# Fitting a minibinder to a carrier domain

The surface that this 91-residue minibinder covers is mostly helical, with a hydrophobic centre of valine, methionine and tyrosine side chains and a rim of charged residues. It belongs to the target, a carrier domain-containing protein.

Target sequence: MTREQISELCVASLAKTLRLSPDRIDTTSKFSRLGLDSAMVVYVMMELEEKLGLEMSMDDLYDYPTIDELSQQLAGRCAARSAA

Starting binder: SNPENAGPDNPGWQLLFRIIMRILLSSMPRLFEVLEEGGEPMTEADKEELRRRMRRRMYRRFSLRQLRRFLEDILELEPEAERIVREELAA

Binder helix 1 lies against the target's S38, A39, V42 and Y43 and reaches R19. Helix 2 crosses target M46 and E49, while helix 3 meets target M58, D59 and Y62.

Every structure and every effect on binding here comes from computation, not experiment. Each variant is built on, and compared with, the baseline, meaning the best design so far.

## Helices 1 and 3 beside the target's aspartates

Binder S27, in helix 1, only grazes target D37, S38 and A39. How would you characterise the impact of S27K on the bound state? The bound state is predicted to be stabilised, and S27K enters the baseline. The lysine rests against D37, although a few contacts elsewhere disappear, including the salt bridge from binder E33 to target R19. A longer, positive side chain probably suits this acidic spot.

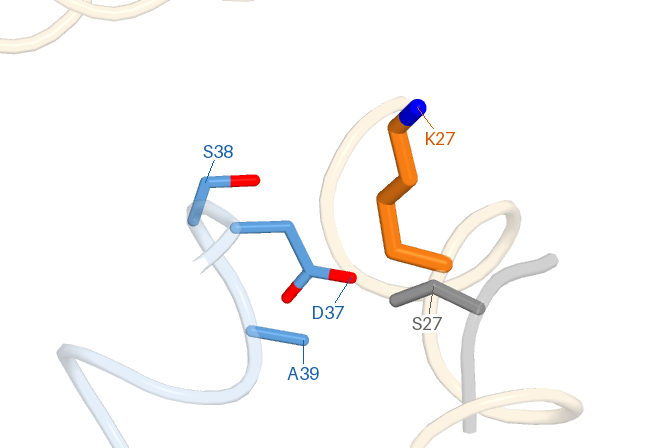
S27K beside target D37, S38 and A39, with the old side chain gray, the new one orange and target residues blue. Here and below, any dashes link polar atoms that lie close in one sampled model; the text follows the consensus of the predictions, so the two can differ.

In helix 3, binder Q66 lies against target D59 and hydrogen-bonds to it. Is it true that Q66H would impair recognition of the target? No, predicted recognition stays steady, and the baseline keeps Q66. Histidine also hydrogen-bonds to D59, which may be why it can stand in for glutamine.

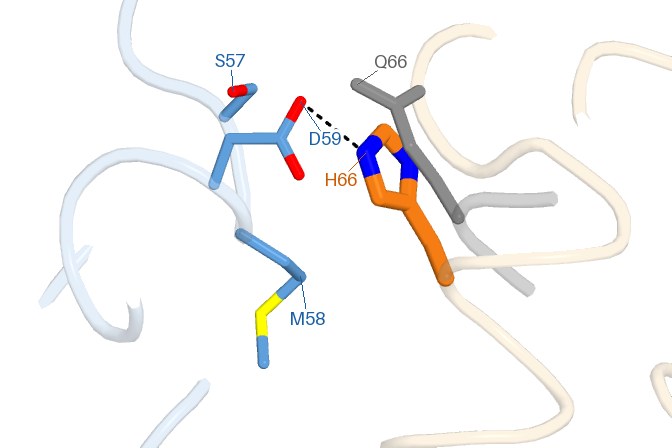
Q66H with target S57, M58 and D59.

## Helix 2 and the edges of the interface

Binder R53, in helix 2, leans on target M46. Is R53L likely to strengthen binding? No, it is predicted to weaken it greatly. Leucine hardly reaches M46, and nearby binder R57 loses both its packing against target E49 and its hydrogen bond to the backbone of target M56. The cost may lie in this disturbance of a neighbour.

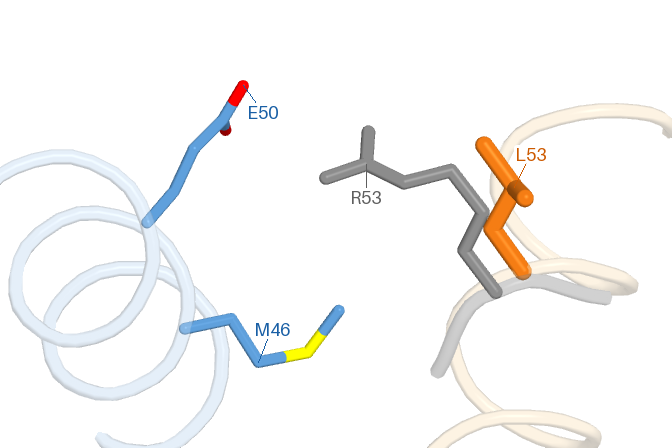
R53L with target M46 and E50.

R53Y+R69V replaces the same arginine over target M46, together with binder R69, which touches target Y62 from helix 3. What does the pair do to the bound state? The modelled complex is strongly destabilised. Both new residues keep those partners, but binder M54 loses its packing with target Y43, and binder R57 with target M46 and E49. Helix 2 may again be unsettled, though the blame cannot be divided between the substitutions.

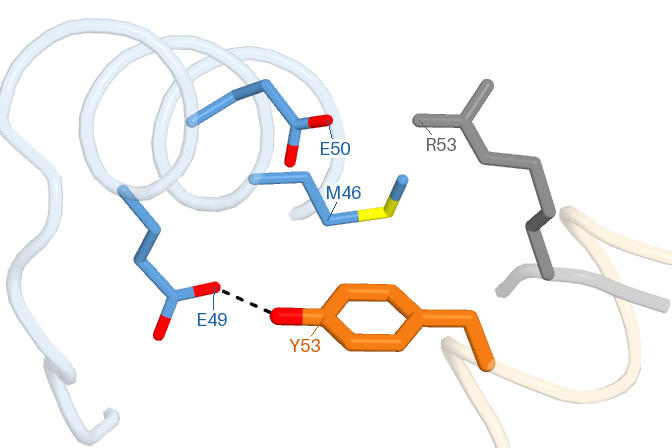
R53Y with target M46, E49 and E50.

Binder A45, in helix 2, makes no lasting contact with the target. Would A45E impair recognition? No, recognition is expected to hold steady, and A45 stays. The glutamate finds no partner either, so its charge presumably sits too far away to matter.

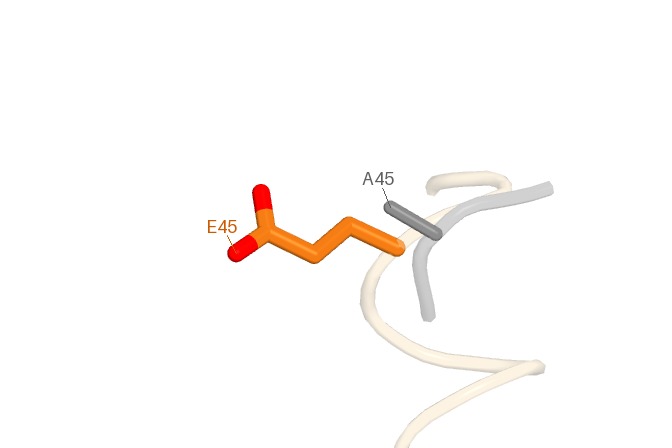
A45E, with no target residue close enough to be drawn.

Binder E37, in helix 1, forms a salt bridge with target R19. Is E37I likely to tighten binding? No, the prediction is neutral, and the baseline stands. Isoleucine lies against R19 instead, and contact with the arginine's long side chain may make up for the lost charge pair.

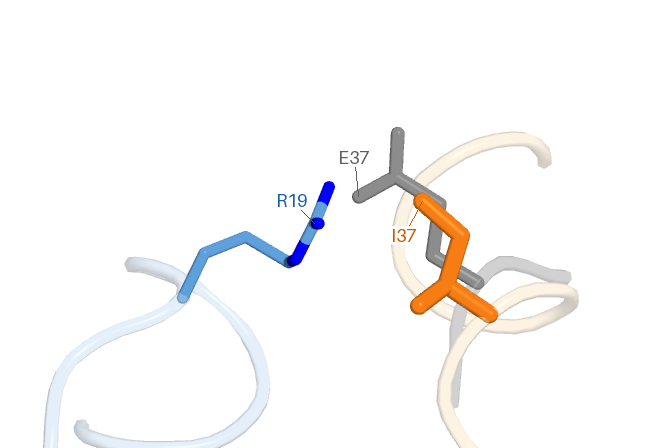
E37I with target R19.

R53A cuts the binder arginine that rests on target M46 down to a methyl group. How does the bound state respond? Its computed stability is about the same, so R53 remains. Alanine scarcely touches M46, which suggests that this contact is dispensable. Leucine's penalty therefore probably comes from what its branched shape introduces, more than from the absence of arginine.

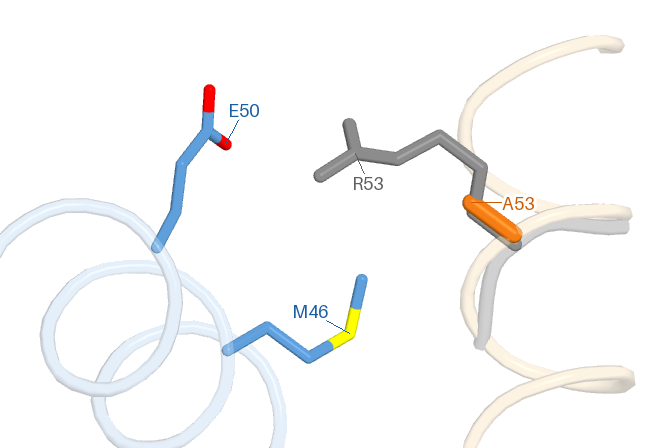
R53A with target M46 and E50.

## Helix 3 and the loop beyond it

Binder E78, in a loop, touches target D37 and hydrogen-bonds to both the side chain and the backbone of target S38. Is it true that E78K would impair recognition? Yes, recognition is predicted to suffer. Lysine holds no steady contact with the target, and a new salt bridge from binder R69 to target D59 does not compensate. A positive charge near D37 looks attractive, but the glutamate's hydrogen bonds appear to be worth more.

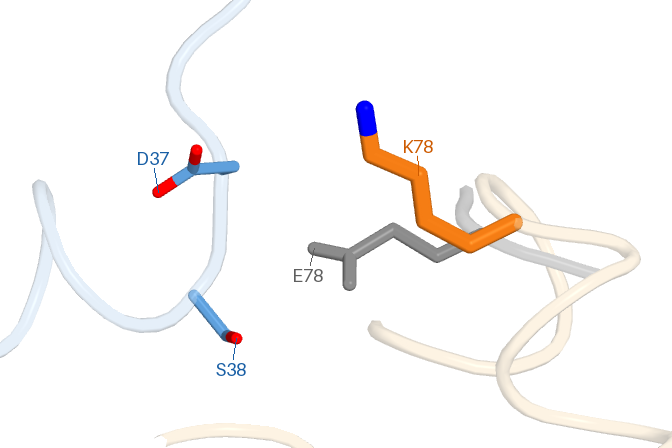
E78K with target D37 and S38.

Q66M puts a nonpolar side chain where the binder's glutamine hydrogen-bonds to target D59. Is stronger binding likely? No, modelled binding hardly changes, and the substitution is left behind. Methionine only brushes target S57 and D59. Elsewhere, binder E40 gains a salt bridge with target K16, while binder M58 loses its packing against target V42. These gains and losses may cancel.

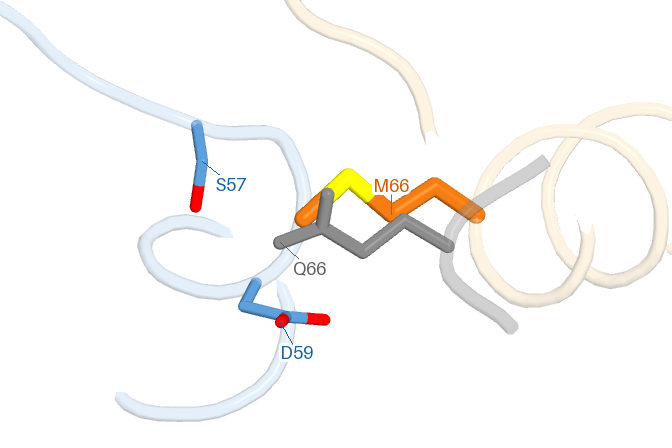
Q66M with target S57 and D59.

## Helix 2 around target E49

Binder R57 lies along target M46 and E49, forms a salt bridge with E49 and hydrogen-bonds to the backbone of target M56. How would you describe the effect of R57F on the bound state? The complex is computed to be more stable, and R57F joins S27K in the baseline. The ring gives up both polar bonds, but keeps contact with M46 and E49 and adds target V42 and M45. Covering more of this hydrophobic patch plausibly outweighs polar bonds that must compete with water.

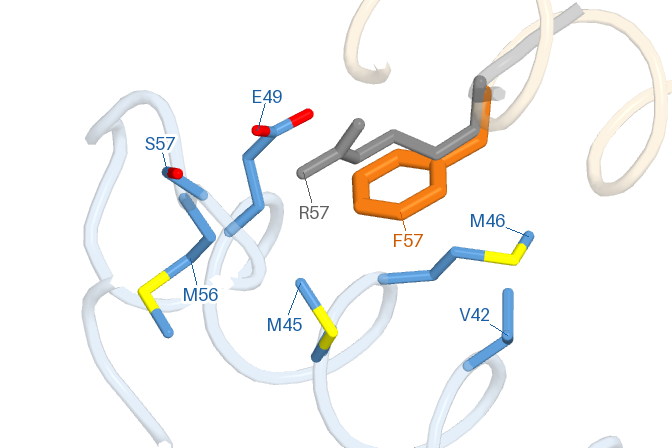
R57F with target V42, M45, M46 and E49 among the surrounding residues.

One turn along, binder R61 makes a salt bridge with target E49 and touches target E55. Would R61Y harm recognition? It would, according to the prediction, so R61 stays. Tyrosine contacts both glutamates but offers E49 a hydrogen bond in place of the salt bridge, and binder Q66 loses its packing against target D59. With phenylalanine now at binder position 57, a positive partner for E49 may be especially useful here.

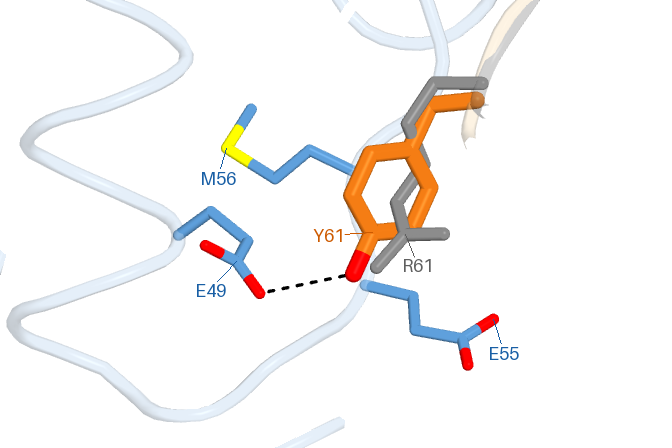
R61Y with target E49, E55 and M56.

## The flanks near target R19 and D59

Binder V34, in helix 1, sits against target T17 and R19. Is V34I likely to strengthen binding? No, it is expected to be neutral, and valine is kept. Isoleucine touches the same residues, while binder E37 loses its packing against R19. The extra carbon seems to find nothing new to cover.

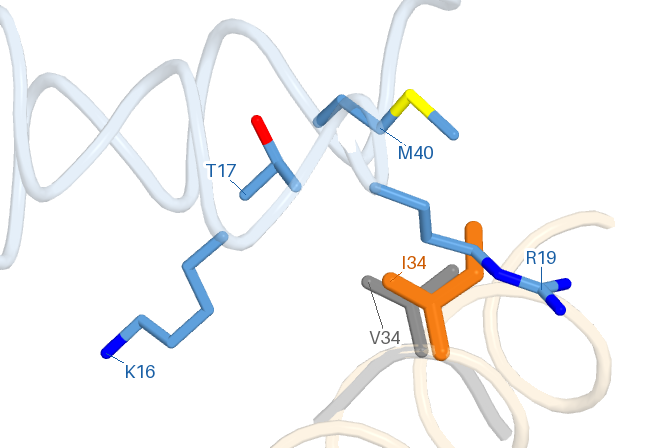
V34I with target K16, T17, R19 and M40.

Binder M58, in helix 2, rests on target V42. Binder Q66 touches target D59 and, in this baseline, hydrogen-bonds to both D59 and target S57. What happens to the bound state with M58V+Q66H? It is stabilised in the model, and both substitutions are carried forward. Valine barely reaches V42, while histidine keeps its hold on D59, drops the bond to S57 and adds contact with the target's own M58.

That added packing may help, but Q66H alone is neutral on an earlier baseline, and M58V is not tested alone. The gain could come from the valine, from the pairing, or from histidine in its new surroundings.

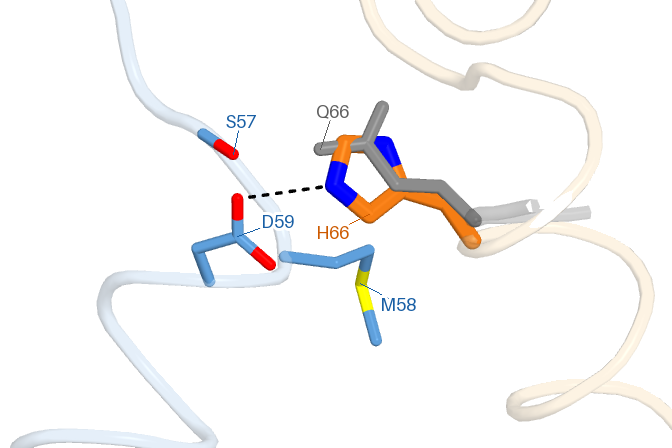
Q66H, from M58V+Q66H, with target S57, M58 and D59.

In the updated baseline, binder V34 touches target M40 as well as T17 and R19. Is it true that V34I would now impair recognition? No, computed recognition stays level, and the baseline is unchanged. Isoleucine keeps T17 and R19 but not M40, and binder E37 again loses its packing against R19. The position appears to accept either branched side chain.

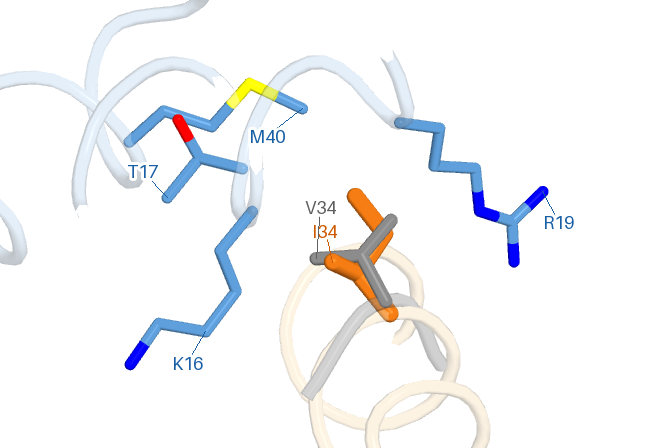
V34I on the updated baseline, with target K16, T17, R19 and M40.

Binder R69, in helix 3, lies against target Y62. Should R69Q make binding stronger? No, predicted binding is about the same, and arginine remains. Glutamine also rests on Y62, which suggests that this contact does not need a positive charge.

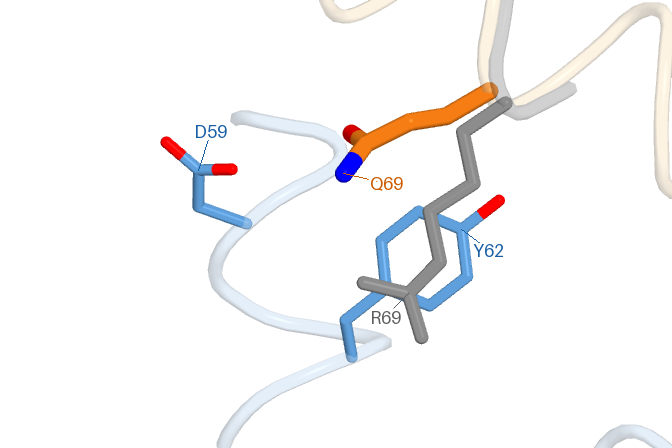
R69Q with target D59 and Y62.

Binder R30, in helix 1, sits near the like charge of target R19, and binder F62, in the loop after helix 2, touches target M58. How does R30K+F62W affect the bound state? The prediction is a less stable complex, so neither substitution is kept. Lysine now touches target M40, and tryptophan reaches target V42 as well as M58. These added contacts do not explain the loss, and neither substitution can be singled out.

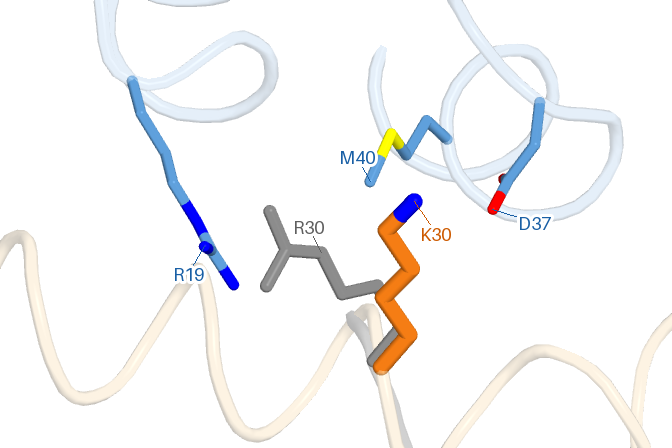
R30K with target R19, D37 and M40.

## The whole interface

The best design overall carries S27K+R57F+M58V+Q66H. It is predicted to bind far better than the starting binder, and its interface is modelled with confidence.

Final binder: SNPENAGPDNPGWQLLFRIIMRILLSKMPRLFEVLEEGGEPMTEADKEELRRRMRRFVYRRFSLRHLRRFLEDILELEPEAERIVREELAA

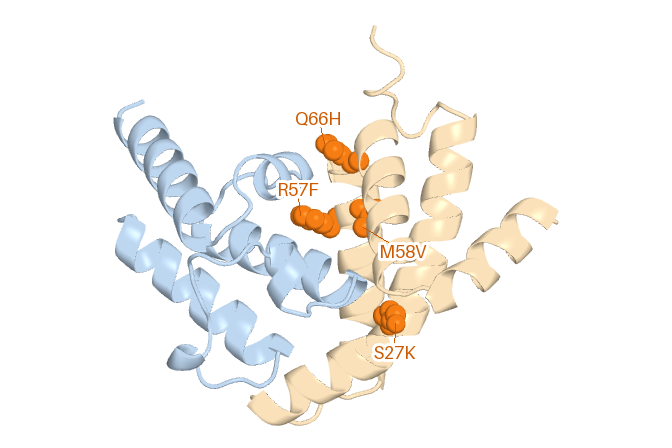
The final complex, with the target pale blue, the binder pale orange and side chains that differ from the start as orange spheres.

The predictions favor a hydrophobic centre over target V42, Y43, M45, M46 and M58. Binder L24, L31, L35, L50, M54, F57, F62 and F70 supply it. The direct evidence is for phenylalanine at position 57, while the case for the others rests on their modelled contacts.

Around that centre, they favor binder side chains matched to the polar rim: lysine at 27 beside target D37, arginine at 61 paired with target E49, and glutamate at 78 hydrogen-bonded to target S38. Valine at binder position 58 and histidine at 66 are favored as a pair. Binder positions 34, 37, 45 and 69 tolerate the single substitutions tried, and 53 accepts arginine or alanine.

The predictions argue against leucine at binder position 53, against the pairs R53Y+R69V and R30K+F62W, and against giving up the salt bridge of binder R61 or the hydrogen bonds of binder E78. Trading arginine for an aromatic ring is favored where the ring reaches the target's hydrophobic patch, and disfavored where it meets only glutamates.